Biochemist: The target is a putative pterin-4-alpha-carbinolamine dehydratase from Pseudomonadaceae: MSDAQPSQVQAAAAEESRVSDEELTTLLEQIPDWNIRVRNGVKQLEKVYGFKDFKQALNFVNAVGGMAEKANHHPALLLEWGQVTVTWWSHEIKGLHPRDFQLASRTDELSK

The starting design is an antibody Fv: VH: EVQLVESGGGLVQPGGSLRLSCAASGFTSGTKYFHWVRQAPGKGLEWVASIFRDPPYTYYADSVKGRFTISADTSKNTAYLQMNSLRAEDTAVYYCARYGPKKSQGRAFHYWGQGTLVTVSS VL: DIQMTQSPSSLSASVGDRVTITCRASQSIANALAWYQQKPGKAPKLLIYSADKLQSGVPSRFSGSRSGTDFTLTISSLQPEDFATYYCQQHLIFPYTFGQGTKVEIK

The predicted pose of the binder on its target:
């Protein structure tokens, strides 16, 4: 029987794909209004956006969703009256990848 | 000169309420984030709450969620901590703190006020 | 939440001694670690941020280093004004958390 288990190979590849500790702080400097939280052992980027009403918040959700679909990389979006929480991370590597920071920055651009 | 001045501390009974203020001066206009850190007598430091600018959004320590509300008045360059349902374990010196002005300085607390004492006892 | 385990809890030292205080994070925090000095009745004062960056106005006898999730504050030659309590704090992930402190006392 082969000794290597697929889960061990996948875990090693995922760790190599995640931003390094040195990269993490450099990338975070570029998006200073975003914060990191950990959910179920996974680092995630999070920011809360405010709007005057639900309709404006909904329009923002749709804009972010459209951008995410084009990028084939998807955030969590929590829509509330006058408020949207956007969370980026990379599901397959259970952590943060440089593209999460790029998409966080693009999310900021959509809010302007 | 950059300065943070806390006020509003005092003696209050368990279950009572108190509102702390942190007035900032010497900062450039538009800096709108504030943090509260507390220290119980003879104990270490505990982060309590943070507020970020436009829109205001907030983070709370689990020990105060649902009881404390952090807010800010940008026109007065002042942050507030509304403390409700106070308990004996909330007795502490409460410090206001802020990040440094440069992105490269990260999110360490470069500025601290001198603190205001809150005592919760019967 | 990220637990910061600081050691020792206290130490006694003489002026001129080299003092080392350690702080361990329960998970990776990159280099996002600050060191504060606090004297009785005073607010904390930032010494080191981002693990090894010296805050403006802090004497060069203070230095910080990192090895993985282990962080060290070193005072190369202890001075009379350095007798205080020292705290580490991670500044990467909410909730921000502090170590329990290290009291440095005169021998």
């Amino acid at each position: 029987m082969s000794d290597a288990q697929p889960s061990q190979v996948q875990a090693a590849a995922a760790e190599e794909s995640r931003v390094s500790d040195e990269e993490l702080t450099t990338l975070l400097e570029q998006i200073p209004d975003w914060n990191i939280r950990v959910r179920n052992g996974v680092k995630q980027l999070e920011k809360v956006y405010g709007f005057k009403d639900f309709k404006q918040a909904l329009n923002f959700v749709n804009a972010v969703g459209g951008m995410a679909e084009k990028a084939n990389h998807h955030p969590a979006l929590l829509l509330e009256w006058g408020q949207v929480t956007v969370t980026w991370w990379s599901h397959e590597i259970k952590g943060l990848h440089p593209r999460d920071f790029q998409l966080a920055s693009r999310t900021d651009e959509l809010s302007k | 000169e950059v300065q943070l001045v806390e006020s509003g501390g005092g003696l209050v009974q368990p279950g009572g309420s108190l509102r702390l203020s942190c007035a900032a001066s010497g900062f450039t206009s538009g800096t709108k984030y504030f943090h509260w850190v507390r220290q119980a007598p003879g104990k270490g430091l505990e982060w309590v709450a943070s507020i970020f600018r436009d829109p205001p959004y907030t983070y709370y320590a689990d020990s105060v969620k649902g009881r404390f509300t952090i807010s800010a008045d940008t026109s007065k360059n002042t942050a507030y901590l509304q403390m409700n349902s106070l308990r004996a374990e909330d007795t502490a010196v409460y410090y206001c703190a802020r990040y440094g002005p440069k992105k490269s300085q990260g999110r360490a607390f470069h500025y601290w006020g001198q603190g205001t004492l809150v005592t919760v006892s019967s | 939440d990220i637990q910061m385990t600081q050691s020792p809890s206290s130490l006694s030292a003489s002026v001129g001694d080299r003092v080392t205080i350690t702080c361990r994070a329960s998970q990776s925090i990159a280099n996002a670690l600050a060191w504060y000095q606090q004297k009785p009745g005073k607010a904390p004062k930032l010494l080191i941020y981002s693990a090894d960056k010296l805050q403006s106005g802090v004497p060069s006898r203070f230095s910080g280093s990192r090895s993985g999730t282990d962080f060290t504050l070193t005072i190369s030659s202890l001075q009379p004004e350095d007798f205080a309590t020292y705290y580490c704090q991670q500044h990467l992930i909410f909730p921000y958390t502090f170590g329990q402190g290290t009291k440095v006392e005169i021998k």

How does it sit?

Structural biologist: All structures and binding outcomes here are computational estimates, not measurements. Numbering is sequential along each chain. Light Ser28, Ala30, Asn31 and Arg66 meet an acidic target helix around Asp21, while light Leu92, Ile93 and Phe94 lie along the target strand from Asn35 to Val38. Heavy Arg107 hydrogen-bonds to the backbone of target Pro32 and Trp34, and CDR-H2 reaches from target Asn35 across to Val48, Tyr49 and Gly50.

Biochemist: Would light S28T with light F94I disrupt binding?

Structural biologist: No, predicted binding looks undisturbed. Threonine keeps serine's hydrogen bond to target Asp21, and isoleucine replaces phenylalanine against target Asn35. Light Arg66 loses its salt bridge to target Glu22. The starting design remains the current lead.

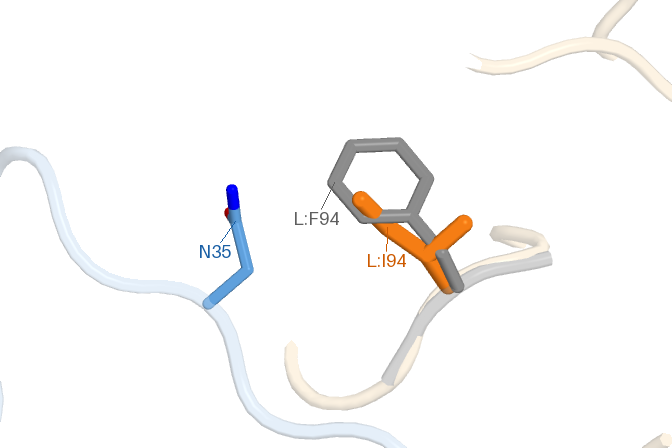
Light F94I beside target Asn35, with the old side chain gray, the new one orange and the target blue. The close-ups each come from a single predicted structure, whose polar contacts are dashed; the discussion ignores those that don't recur across predictions.

Biochemist: Would light I93L help or hurt?

Structural biologist: It is predicted to hurt, so it is dropped. This CDR-L3 isoleucine rests against target Ile36, Arg37 and Val38. Moving its branch point may spoil that fit, but the variant has no reliable pose to confirm this.

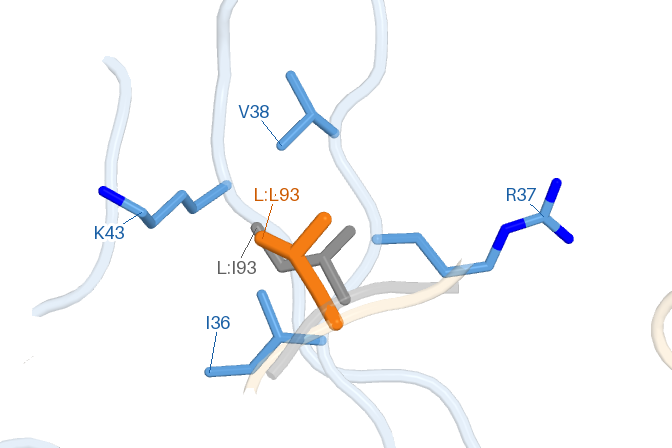
Light I93L with target Ile36, Arg37, Val38 and Lys43.

Biochemist: Does heavy Y59R with light I93Q favour or disfavour binding?

Structural biologist: The pair disfavours predicted binding and is set aside. Heavy Tyr59, in CDR-H2, touches target Asn35 and hydrogen-bonds to target Glu46, while light Ile93 supplies nonpolar packing. The new contacts are uncertain, and neither mutation can be blamed from this pair alone.

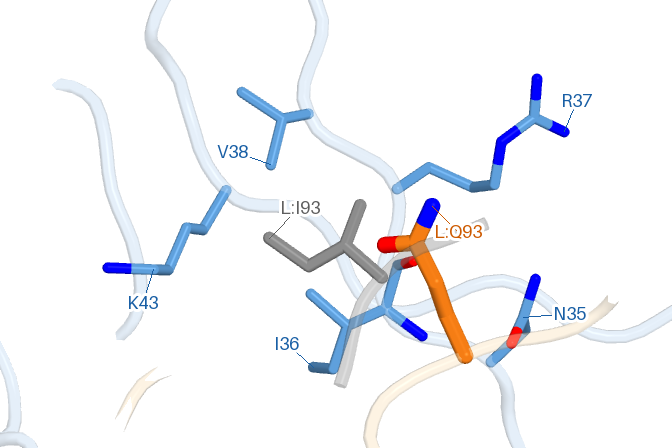
Light I93Q with target Asn35 through Val38 and Lys43.

Biochemist: I only have budget for variants that improve binding. Does heavy Y59E qualify?

Structural biologist: It doesn't; computed binding goes down. The pose is uncertain, but glutamate removes the ring against target Asn35 and could place a negative charge near target Glu46.

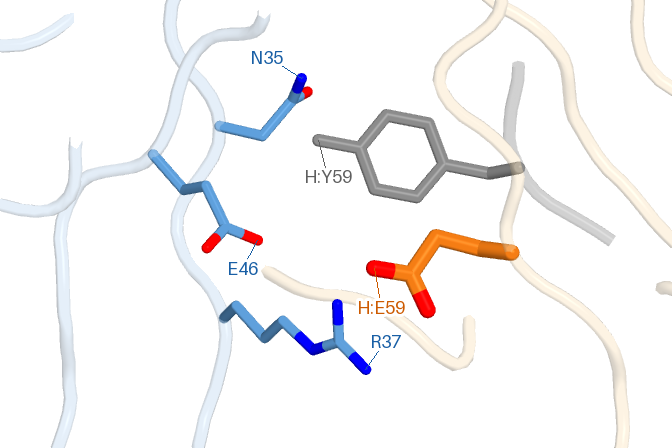
Heavy Y59E with target Asn35, Arg37 and Glu46.

Biochemist: Does light I93W leave binding unchanged?

Structural biologist: No, predicted binding falls sharply. Tryptophan may be too bulky for isoleucine's place against the target strand, though the variant cannot be positioned with confidence.

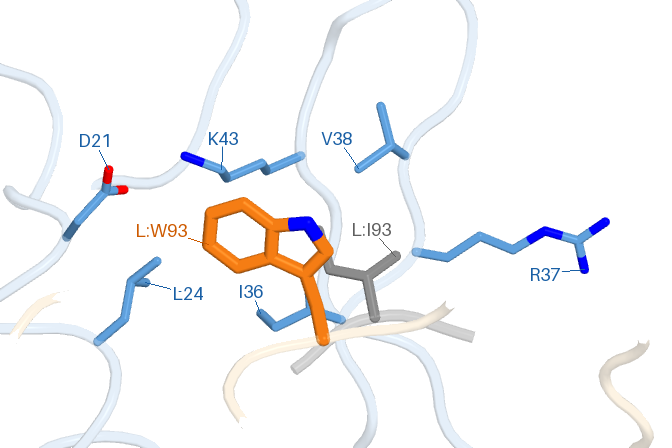
Light I93W with target Asp21, Leu24, Ile36 through Val38 and Lys43.

Biochemist: Would heavy R107F disrupt binding?

Structural biologist: Yes, severe disruption is predicted, with no dependable pose. This CDR-H3 arginine lies against target Leu28 and bonds to the backbone of target Pro32 and Trp34. A phenylalanine side chain cannot donate hydrogen bonds, which probably explains the loss.

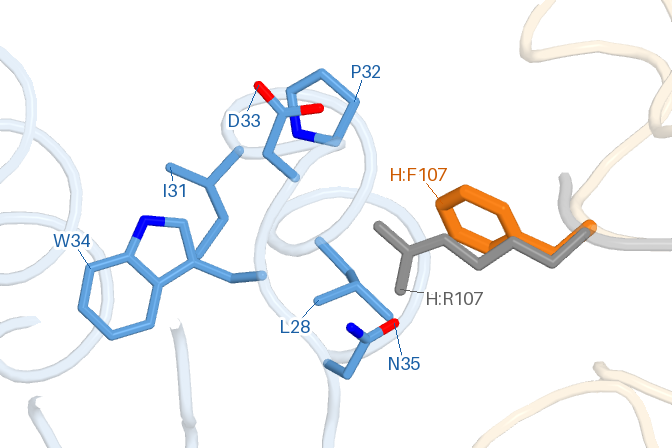
Heavy R107F, overlaid on the earlier design's pose, with target Leu28 and Ile31 through Asn35.

Biochemist: Would heavy Y59K help or hurt?

Structural biologist: Hurt, by the prediction, and its contacts are unresolved. Lysine might seem a natural partner for target Glu46, but both charges now fare worse here. That suggests tyrosine's ring and hydroxyl suit the site better than a flexible charged chain.

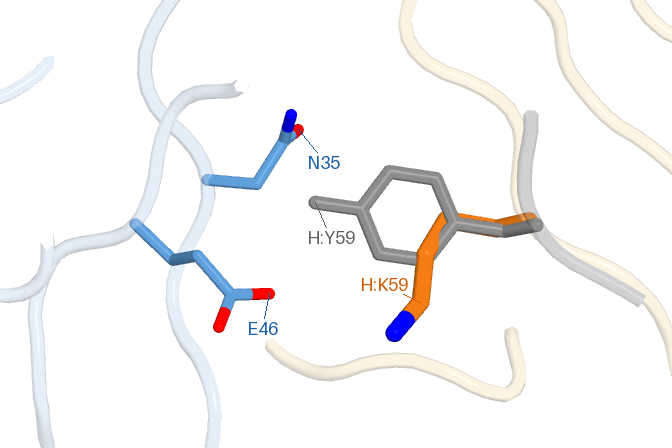
Heavy Y59K with target Asn35 and Glu46.

Biochemist: Does light N31Y favour or disfavour binding?

Structural biologist: It favours predicted binding and becomes the current lead. The CDR-L1 asparagine touches and hydrogen-bonds to target Thr25. Tyrosine lies against target Asp21 and Glu22, hydrogen-bonding to the latter, so its longer reach may suit this acidic helix. Elsewhere, heavy Phe52 gains contact with target Asn35, and light Arg66 loses its salt bridge to target Glu22.

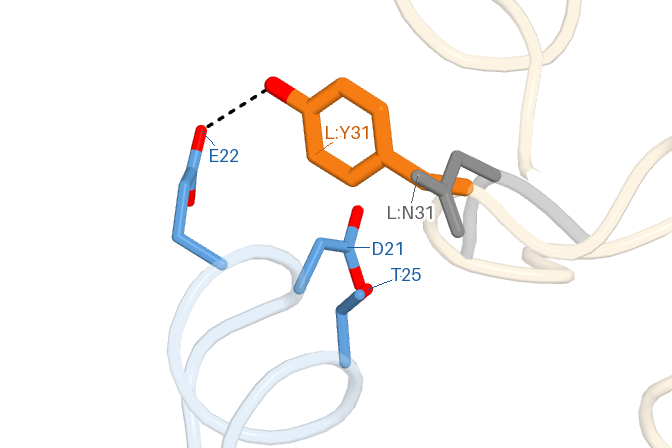
Light N31Y with target Asp21, Glu22 and Thr25.

Biochemist: Does adding light S28Y earn a place in my budget?

Structural biologist: It doesn't; expected binding drops steeply. Serine hydrogen-bonds to target Asp21, and tyrosine may be too long to put its hydroxyl in the same place. No trustworthy pose emerges.

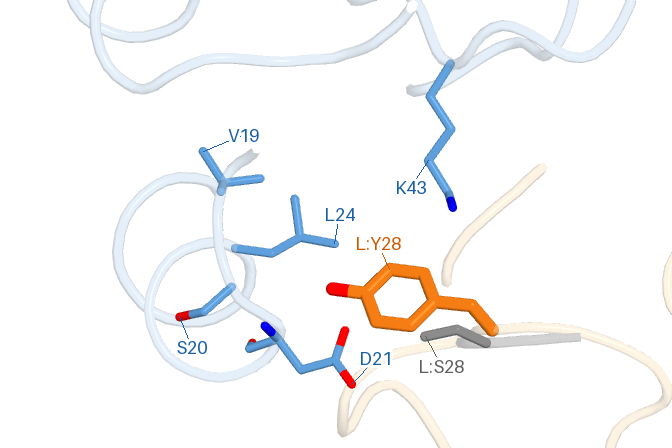
Light S28Y, overlaid on the earlier design's pose, with target Val19 through Asp21, Leu24 and Lys43.

Biochemist: Does light A30N leave binding unchanged?

Structural biologist: No, modelled binding is far weaker. This CDR-L1 alanine sits against target Asp21. Asparagine's placement is uncertain, but a larger polar group may crowd the helix.

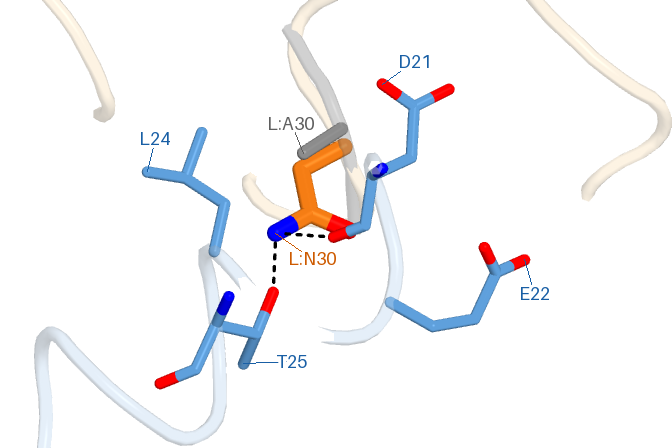
Light A30N with target Asp21, Glu22, Leu24 and Thr25.

Biochemist: Would light I93Q alone disrupt the current lead's binding?

Structural biologist: Yes, the predicted loss is large. Isoleucine here contacts target Ile36 and Val38, and a polar amide is plausibly a poor partner for those nonpolar residues. The variant's own contacts cannot be assigned reliably.

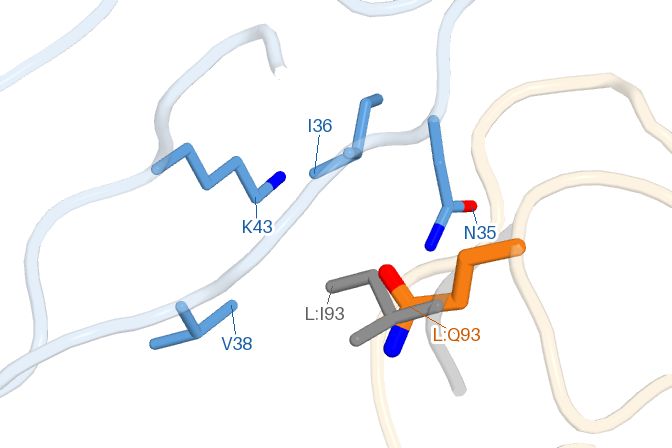
Light I93Q with target Asn35, Ile36, Val38 and Lys43.

Biochemist: Would light F94N help or hurt?

Structural biologist: It is expected to hurt. Phenylalanine rests on target Asn35, whereas asparagine only grazes that residue and target Ile36. Heavy Phe52 also leaves target Asn35, and heavy Tyr57 loses its bond to the backbone of target Asp33. Since isoleucine is tolerated in the earlier pair, nonpolar bulk here may support the neighbouring contacts.

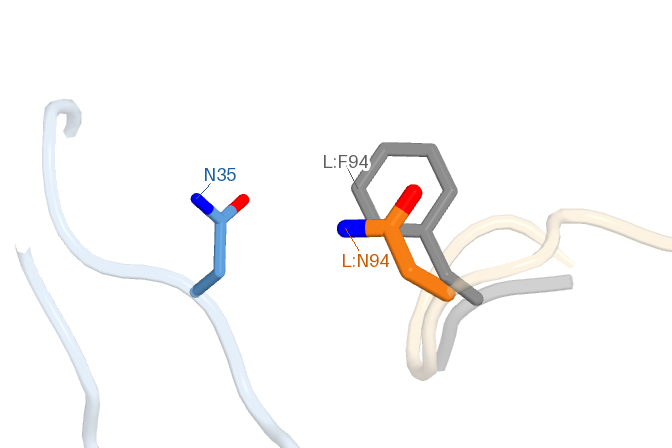
Light F94N with target Asn35.

Biochemist: Does heavy Y57V favour or disfavour binding?

Structural biologist: It strongly favours predicted binding, and joins light N31Y in the current lead. Valine keeps this CDR-H2 position against target Val48 but gives up tyrosine's hydrogen bonds to target Asn35 and the Asp33 backbone. Heavy Lys32 now meets target Asp33, heavy Tyr33 bonds to target Asn35, and heavy Phe52 shifts from target Asn35 to Asp33. Light Ile93 loses target Val38. The smaller side chain may let CDR-H1 settle closer.

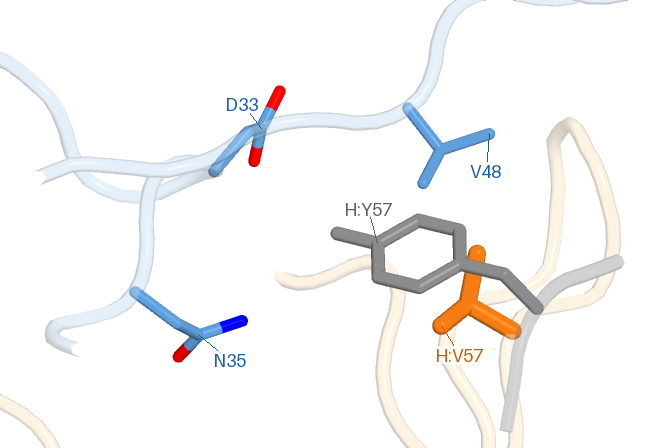
Heavy Y57V with target Asp33, Asn35 and Val48.

Biochemist: Does heavy K103P with light I93L qualify for my budget?

Structural biologist: It qualifies; computed binding goes up, and both mutations enter the current lead. In CDR-H3, proline keeps lysine's contact with target Pro32 and adds target Glu29. Light Leu93 only brushes target Ile36 and Val38, where isoleucine sits against Ile36. Heavy Arg107 loses its packing with target Pro32 and a bond to the target Ile31 backbone, and light Tyr31 loses a contact with target Thr25.

Those contacts don't readily explain the gain. Proline may stiffen the loop, but neither mutation is isolated in this background, and leucine alone fares worse in the starting design.

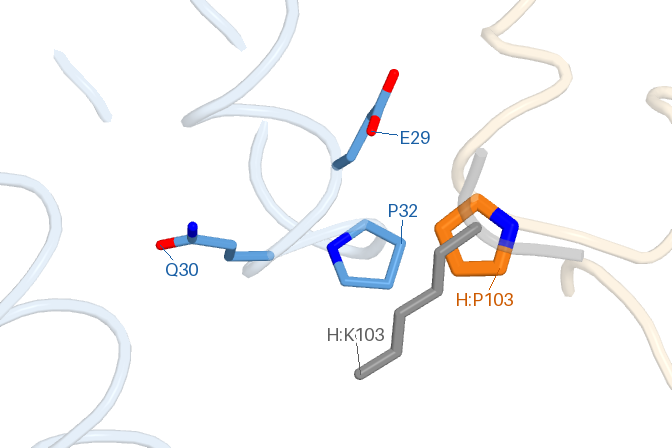
Heavy K103P with target Glu29, Gln30 and Pro32.

Biochemist: Does light F94Y leave binding unchanged?

Structural biologist: Yes, predicted binding is essentially unchanged. Either ring only skims target Asn35, and the added hydroxyl appears to find no partner. Phenylalanine stays.

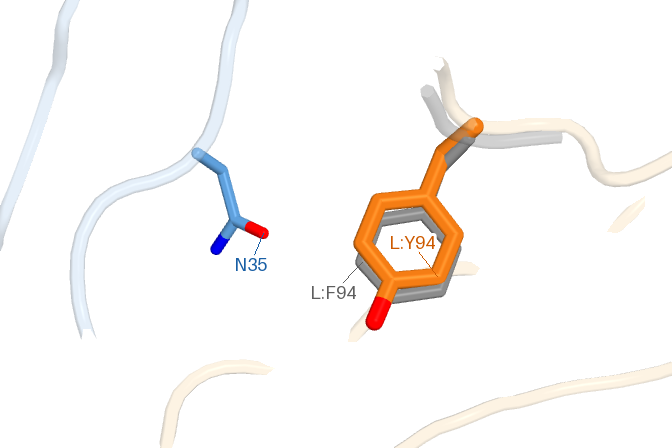
Light F94Y with target Asn35.

Biochemist: Which design is best overall?

Structural biologist: The one carrying heavy Y57V and K103P with light N31Y and I93L. It is predicted to bind far better than the start, with a confidently modelled interface: VH: EVQLVESGGGLVQPGGSLRLSCAASGFTSGTKYFHWVRQAPGKGLEWVASIFRDPPVTYYADSVKGRFTISADTSKNTAYLQMNSLRAEDTAVYYCARYGPKPSQGRAFHYWGQGTLVTVSS VL: DIQMTQSPSSLSASVGDRVTITCRASQSIAYALAWYQQKPGKAPKLLIYSADKLQSGVPSRFSGSRSGTDFTLTISSLQPEDFATYYCQQHLLFPYTFGQGTKVEIK

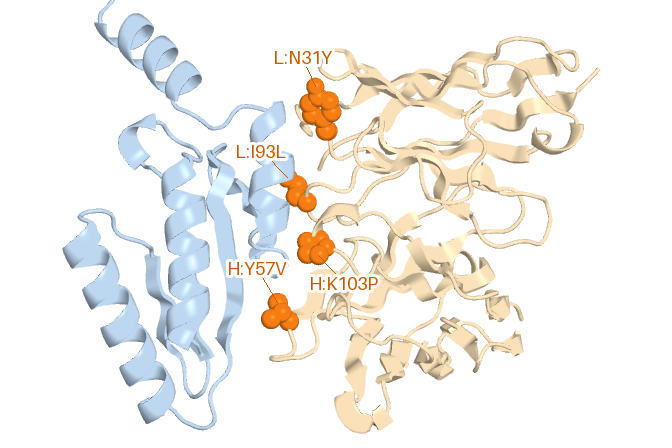
The final complex, with the target pale blue, the binder pale orange and side chains that differ from the start as orange spheres.

Biochemist: So what does this target want from a binder?

Structural biologist: At the acidic helix, the predictions favour a small hydroxyl side chain at light 28, alanine at light 30 and tyrosine at light 31. Salt bridges accompany them, from light Arg66 to target Asp21 and from light Lys53 to target Glu29.

In the middle, they favour heavy Arg107 bonding to the target backbone and joining heavy Tyr33 and Tyr59 in hydrogen bonds to target Asn35, with heavy Lys32 pairing with target Asp33. Compact valine suits heavy 57, against target Val48. Light 93 prefers a medium aliphatic side chain, with leucine supported only alongside heavy Pro103 in the improved background, and light 94 accepts sizeable nonpolar or aromatic residues.

They argue against large residues at light 28, enlarging light 30, glutamine or tryptophan at light 93, asparagine at light 94, charge at heavy 59, and trading heavy Arg107's hydrogen bonds for a nonpolar ring.